The starting design is a 71-residue minibinder that lays the face of a four-stranded sheet against strands and loops of the Legionella SOS (error-prone) mutagenesis protein UmuD (RumA).

Target sequence: MPRGGKREGSGRPKGSNTYGESTHPLRIPASRLEDVKAFLATGVTNYAMPLFSSTVRAGSPTSADDYIEDYIDLNTHFSKQPGSTFLVTASGDSMVNANIQDGDMLVVNKDIKPTHGKIVIASVAGELTVKRLAILPGRIHLVAENPNYLPIVVNDETSLVILGVVTHIIHSAT

Starting binder sequence: MKVEEVLKLVVEALEKQGYKVVDAEINSSDEPPVGQIFIYLEDGSRVNITFYVDEDGDVKEAAWVKPSASQ

Predicted complex (target, then binder):
């Protein structure tokens, strides 16, 4: 009984191309073609950085790689959803007791509910400020983390817009 | 109750819970009649209180503000 072996090349499964998934044709400017190819080969982001542990994962470490605990892309680490996060440069010294110094970069999430005790970016009477939110019966205080500053009282006559909640402070060591 | 009496009670409460208070500061104004209390703990943490006073100078409303990270 003549039986051939398995049929070879009996049509490609969907997603068996170079990329292992279905594809869509796209016209690419010739001057950008190599950039597009590089992007497809390396993925959406290649800015992940190694996170080192304080302990070695192997016995005696033989290279820096033995300390690597994880790889972190800071953009996706800060911004859990696209468009949820923006940056503000801090100015002045009203928040120094919260370790916010003049020139620090603040990571702000606009989708977090601004509750009592959160550090917020707020517009008060059209002026932008960084303060800690205090919610009292019938009023809001915007509180500095500096004893030399008075609370800003927000009442029915004050225009207040809370733009977001500060989640991270980036302080340059240099 | 005056703000200094509030501070004394808060310090006593913190010390009963095992915290050691090393300093405190009050900053206030007559107009608007508001202020802050900063309480400094030995472990480097802080307790912040915002307050409002009535016409008699008594604390009418006060709120704990979340402590800042230690230094």
């Amino acid at each position: 009984m003549p039986r051939g072996g398995k049929r070879e090349g009996s049509g490609r499964p969907k997603g068996s191309n170079t990329y292992g998934e279905s594809t869509h044709p796209l016209r690419i400017p010739a001057s950008r073609l190599e950039d597009v190819k590089a992007f497809l080969a390396t993925g959406v982001t290649n800015y992940a950085m190694p996170l080192f542990s304080s302990t070695v994962r192997a016995g005696s470490p033989t290279s820096a790689d033995d300390y690597i605990e994880d790889y972190i892309d800071l953009n996706t680490h800060f911004s859990k959803q696209p468009g949820s996060t923006f940056l503000v440069t801090a100015s002045g010294d009203s928040m120094v007791n919260a370790n916010i110094q003049d020139g620090d970069m603040l990571v702000v999430n606009k989708d977090i509910k601004p509750t009592h005790g959160k550090i917020v970016i707020a517009s008060v009477a059209g002026e932008l400020t960084v303060k800690r939110l205090a919610i009292l019966p019938g009023r809001i205080h915007l509180v500095a983390e500096n004893p030399n500053y008075l609370p800003i009282v927000v009442n029915d006559e004050t225009s207040l817009v809370i733009l977001g909640v500060v989640t991270h402070i980036i302080h340059s060591a240099t | 109750m005056k703000v200094e009496e509030v501070l004394k009670l808060v310090v006593e409460a913190l010390e009963k819970q095992g915290y050691k208070v090393v300093d405190a500061e009050i900053n206030s104004s007559d107009e608007p009649p508001v202020g802050q209390i900063f309480i400094y703990l030995e472990d480097g943490s802080r307790v912040n209180i915002t307050f409002y006073v009535d016409e008699d100078g008594d604390v009418k409303e006060a709120a704990w503000v979340k402590p800042s990270a230690s230094q």

On the binder's first strand, Glu25, Asn27 and Ser29 meet the target loop bearing Pro147 and Leu150. On the second, Val34, Gln36 and Phe38 cover parts of the target between Val143 and Val153. The third sets Arg46, Asn48, Thr50 and Tyr52 against target Asn97, Glu145, His141 and Arg139, respectively. The fourth pairs Glu61 with target Arg139, rests Ala63 on Leu136, hydrogen-bonds the Trp64 backbone to His116 and places Val65 against Arg132 and Val143. All structures and effects on binding described here are computational predictions, not measurements.

The p.Ser70Lys variant, the first step, brings no predicted gain or loss. Binder Ser70 lies in a loop without a stable target contact, so it has little to lose. The lysine cannot be placed reliably, and the starting design remains the baseline.

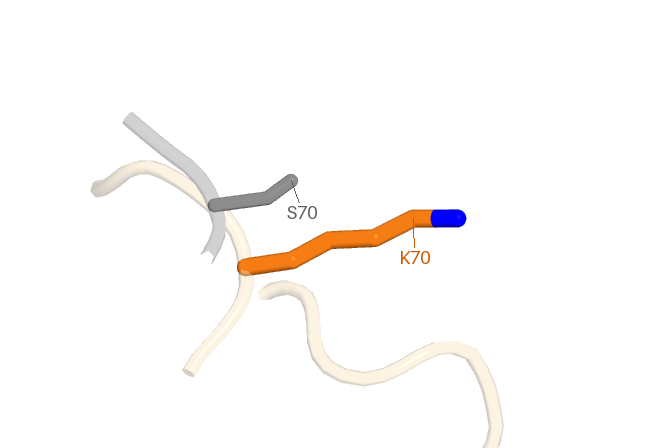
The p.Ser70Lys site, with no target residue near enough to draw; close-ups show the old side chain in gray, the new in orange and target residues in blue. Here and below, any dashes link polar atoms that lie close in one sampled model; the text counts only contacts that most of the models share.

Mutant p.Gln36Glu shows diminished predicted binding and is dropped. On the second strand, binder Gln36 lies against target Val143 and Pro151 and hydrogen-bonds to the Ala144 backbone. The variant's pose is uncertain, but glutamate lacks the amide's hydrogen-bond donor and would put a charge beside nonpolar side chains, either of which could explain the loss.

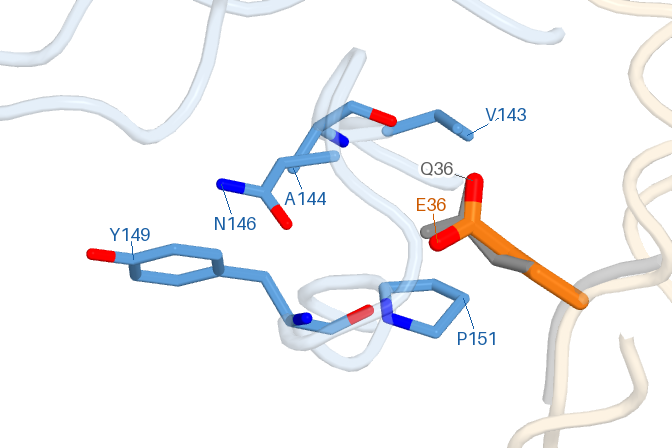
The p.Gln36Glu variant overlaid on the baseline pose, with target Val143, Ala144, Asn146, Tyr149 and Pro151.

The p.Phe51Leu change seems to hurt modelled binding. Binder Phe51, on the third strand, only grazes target His141, and the leucine has no dependable placement. The contacts do not explain the result, and phenylalanine stays.

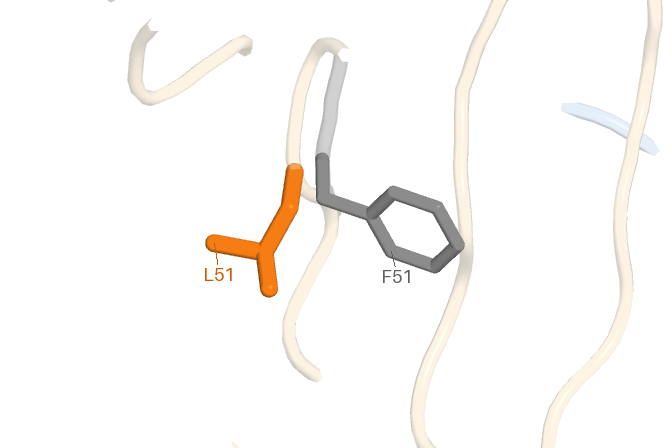
The p.Phe51Leu site, with no target residue near enough to draw.

The p.Glu25Val mutation leaves the binder's predicted hold tighter than the baseline's and is carried forward. Both side chains rest on target Pro147 from the first strand. Valine probably suits the nonpolar proline ring better than a carboxylate does, and its branched shape also favors strand geometry.

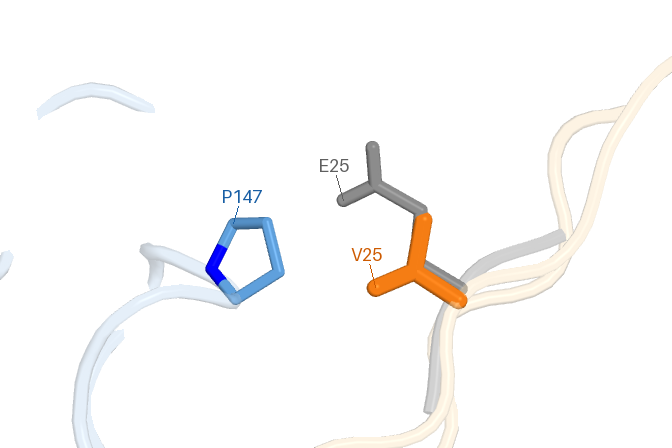
The p.Glu25Val site beside target Pro147.

Computed binding with p.Ser28Val worsens, so serine is retained. Binder Ser28 makes only marginal contact with target Leu150, and the valine's position is unresolved. The cause is unclear, but adding a nonpolar, strand-favoring residue evidently does not help everywhere on the first strand.

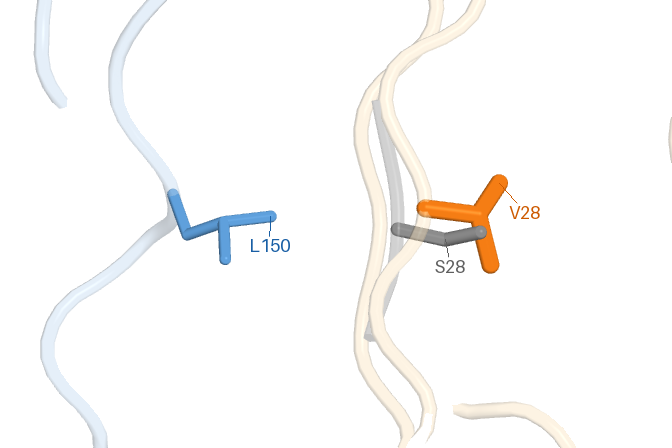
The p.Ser28Val site beside target Leu150.

The p.Lys66Met variant is predicted to bind about as well as the baseline and is not adopted. Binder Lys66, in a loop, brushes target Arg132 and Glu145, whereas methionine keeps no consistent contact. Elsewhere, binder Val34 gains contact with target His141, without evident benefit.

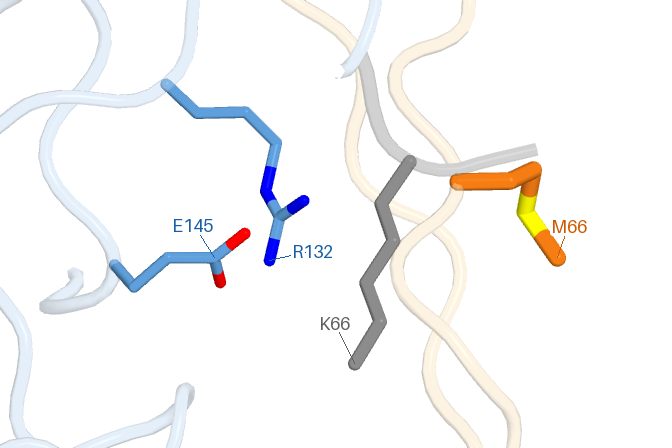
The p.Lys66Met site with target Arg132 and Glu145.

Mutant p.Ser29Thr has weaker predicted binding and is set aside. Binder Ser29 sits against target Leu150 from the first strand. Threonine keeps the hydroxyl and adds a methyl group that may crowd this contact, although the lack of a reliable pose leaves that tentative.

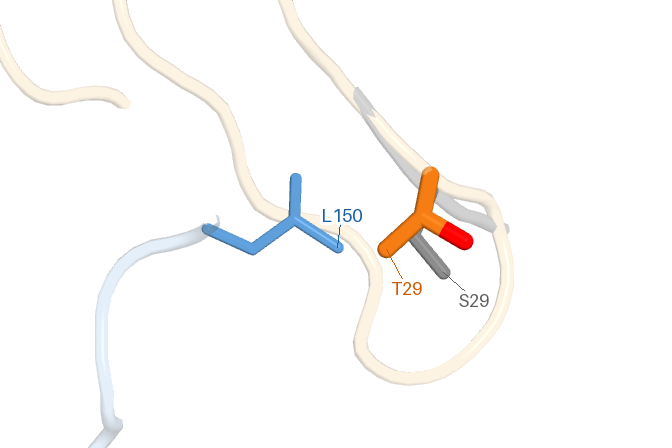
The p.Ser29Thr site beside target Leu150.

The p.Val65Phe change seems to help predicted binding and joins the baseline. Before this step, binder Val65 on the fourth strand leans on target Arg132; phenylalanine keeps that contact and also reaches His116 and Val143. The larger ring plausibly fills space that valine leaves open, offering a broad nonpolar face to the arginine and its neighbors.

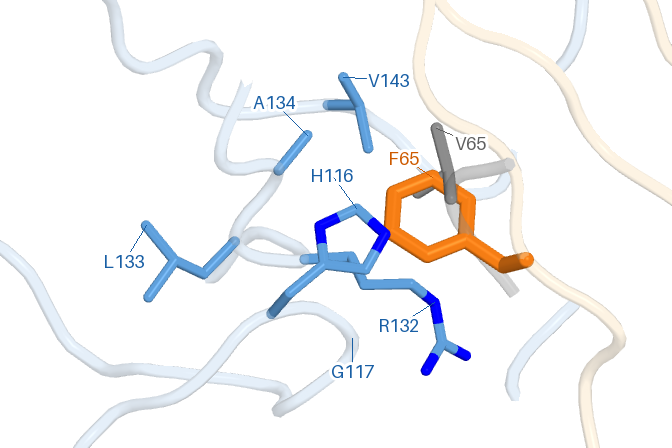
The p.Val65Phe site among target residues including His116, Arg132, Ala134 and Val143.

Modelled binding with p.Val34Met worsens, and valine stays. Binder Val34, on the second strand, touches target His141, Pro151 and Val153. Methionine trades His141 for Leu150, while binder Glu61 picks up target Pro137. A long, flexible side chain may cost more to settle here than these contacts return.

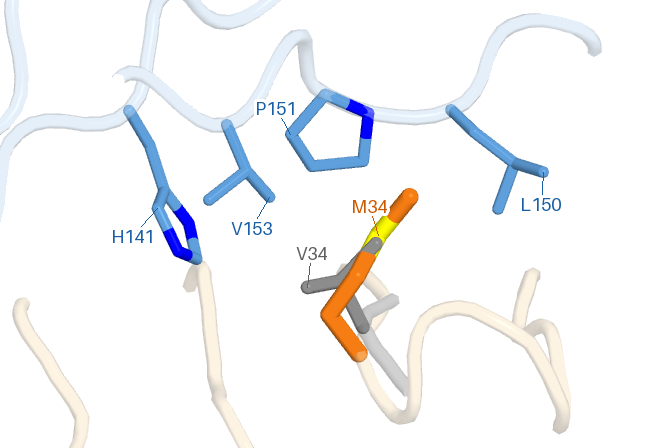
The p.Val34Met site with target His141, Leu150, Pro151 and Val153.

The p.Tyr52Glu mutation makes the predicted hold on the target far tighter and enters the baseline. Binder Tyr52, on the third strand, simply lies against target Arg139. Glutamate contacts both Arg139 and His141, forming a salt bridge with the former and a hydrogen bond with the latter. Binder Glu61 loses its own bridge to Arg139, which suggests that position 52 is the better place for the acid, since it can engage the histidine as well.

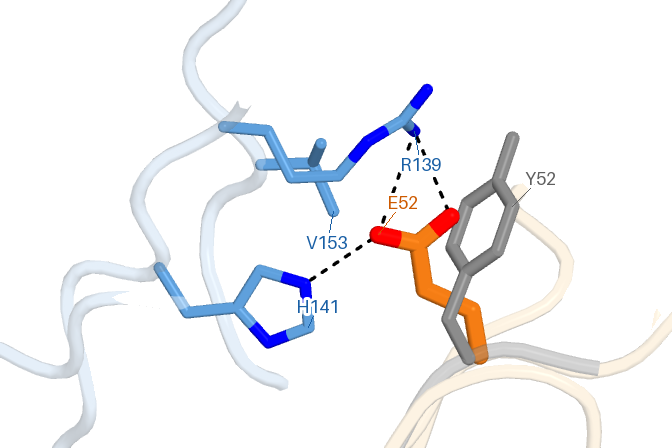
The p.Tyr52Glu site with target Arg139, His141 and Val153.

The p.Ala63Pro variant is predicted to bind far worse and is dropped. Binder Ala63 nestles against target Leu136, and no trustworthy pose emerges for proline. Proline lacks a backbone amide hydrogen and fits strands poorly, so it may distort the fourth strand just where the Trp64 backbone bonds to target His116.

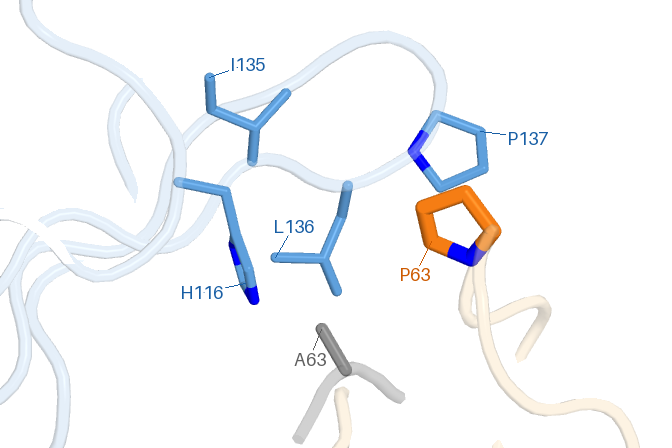
The p.Ala63Pro variant overlaid on the baseline pose, with target His116, Ile135, Leu136 and Pro137.

In mutant p.Val34Ala, predicted binding is preserved, and the baseline is unchanged. Binder Val34 rests on target Pro151 and Val153, while alanine only skims these and Leu150. Binder Gln36 also loses target Pro151, and binder Phe65 gains target His116. Together with the methionine result, this suggests that position 34 tolerates shortening better than lengthening.

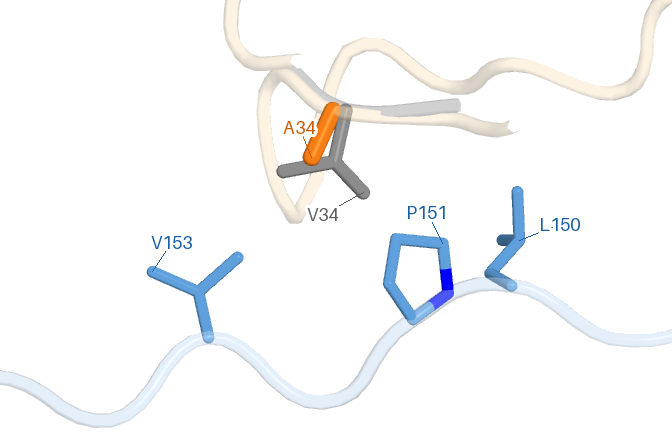
The p.Val34Ala site with target Leu150, Pro151 and Val153.

The p.Phe51Leu change, repeated on the current baseline, again seems to hurt computed binding and is discarded. Both side chains scarcely reach target His141, and the loss comes despite a new hydrogen bond from binder Tyr40 to target Asn97 and contact between binder Phe65 and target His116. Phe51 may support the binder's own fold, which these contacts cannot establish.

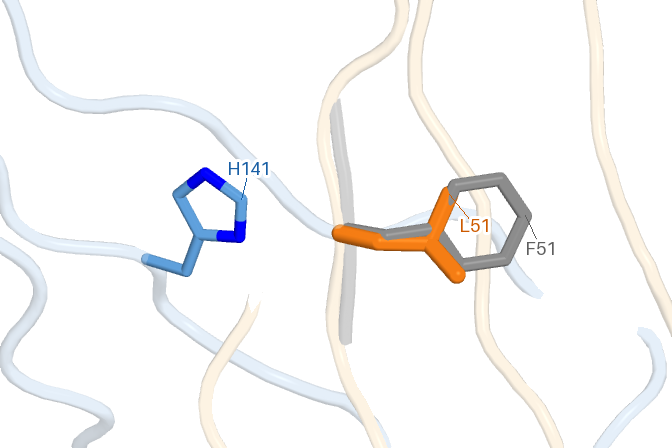
The p.Phe51Leu site beside target His141.

The p.Glu52Ile mutation leaves the modelled hold looser, so glutamate remains. Isoleucine still lies against target Arg139 and His141 but forms neither the salt bridge nor the hydrogen bond. Binder Glu61 recovers its bridge to Arg139, binder Arg46 approaches the like-charged target Arg132, and binder Val34 loses target Pro151. As with tyrosine, packing alone appears to fall short of glutamate's polar interactions.

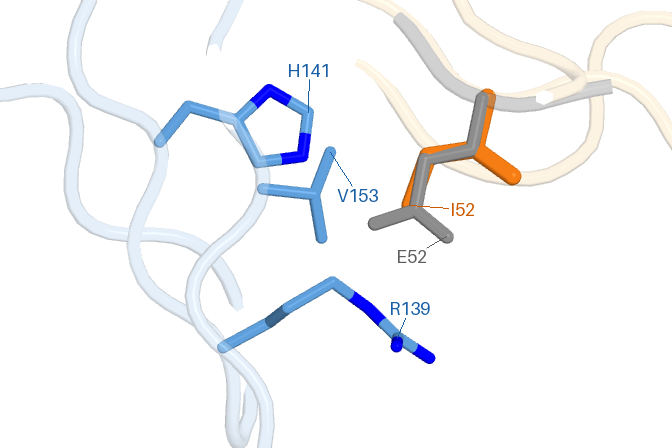
The p.Glu52Ile site with target Arg139, His141 and Val153.

Predicted binding with p.Phe65Asn worsens sharply, and phenylalanine is kept. The binder's ring covers target Arg132 and Val143, whereas asparagine merely grazes His116. Binder Arg46 also loses a salt bridge to target Glu145 and binder Val34 leaves target Pro151, although binder Tyr40 gains a hydrogen bond to target Asn97. Read alongside valine, asparagine points to a preference for nonpolar bulk here.

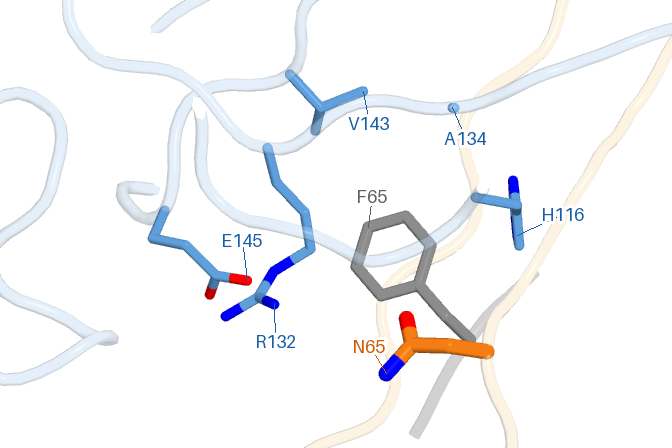
The p.Phe65Asn site with target His116, Arg132, Ala134, Val143 and Glu145.

The p.Thr50Arg variant is expected to bind far worse and is rejected. Binder Thr50, on the third strand, hydrogen-bonds to target His141 and fits against His141 and Val143. Arginine cannot be positioned with confidence; it is probably too long for this space and would bring positive charge toward target Arg139.

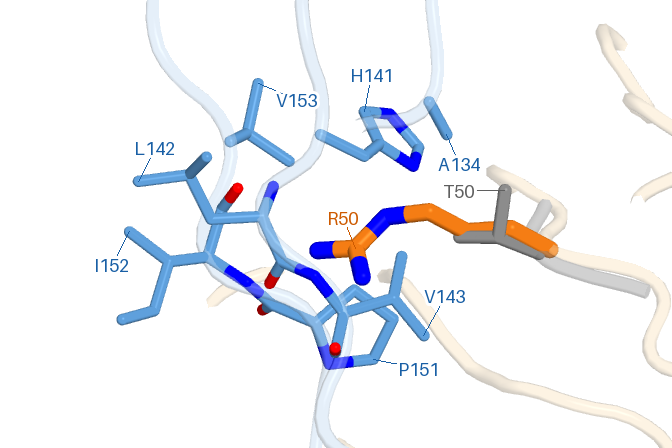
The p.Thr50Arg variant overlaid on the baseline pose, with target residues including His141, Val143, Pro151 and Val153.

The best design overall is p.Glu25Val + p.Tyr52Glu + p.Val65Phe. It is predicted to bind far better than the start, and its interface is modelled with confidence.

Final binder sequence: MKVEEVLKLVVEALEKQGYKVVDAVINSSDEPPVGQIFIYLEDGSRVNITFEVDEDGDVKEAAWFKPSASQ

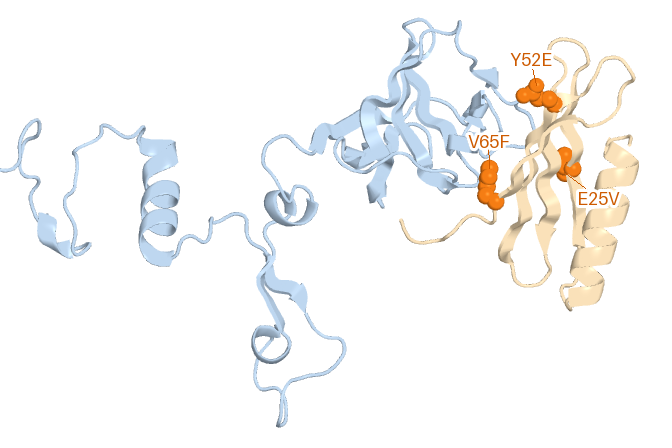
The whole final complex, with the target in pale blue, the binder in pale orange and the side chains that differ from the start as orange spheres.

For this target, the predictions favor a sheet that combines nonpolar packing with well-placed polar groups. The clearest preferences are an acid at binder position 52 for target Arg139 and His141, a large nonpolar ring at 65 for Arg132 and Val143, and a compact nonpolar residue at 25 for Pro147. They also favor keeping the small hydrogen-bonding Thr50, the strand-compatible Ala63 and the neutral amide of Gln36, which in the final model bonds to the backbone of target Asn146 and Tyr149. Binder Asn27, Phe38, Arg46, Asn48, Trp64 and Pro67 complete the interface but are untested by mutation.

The predictions disfavor proline at binder position 63, arginine at 50 and a small polar residue at 65 most strongly. They also argue against an acid at 36, a purely nonpolar side chain at 52, a longer one at 34, branched replacements for Ser28 and Ser29, and leucine in place of Phe51.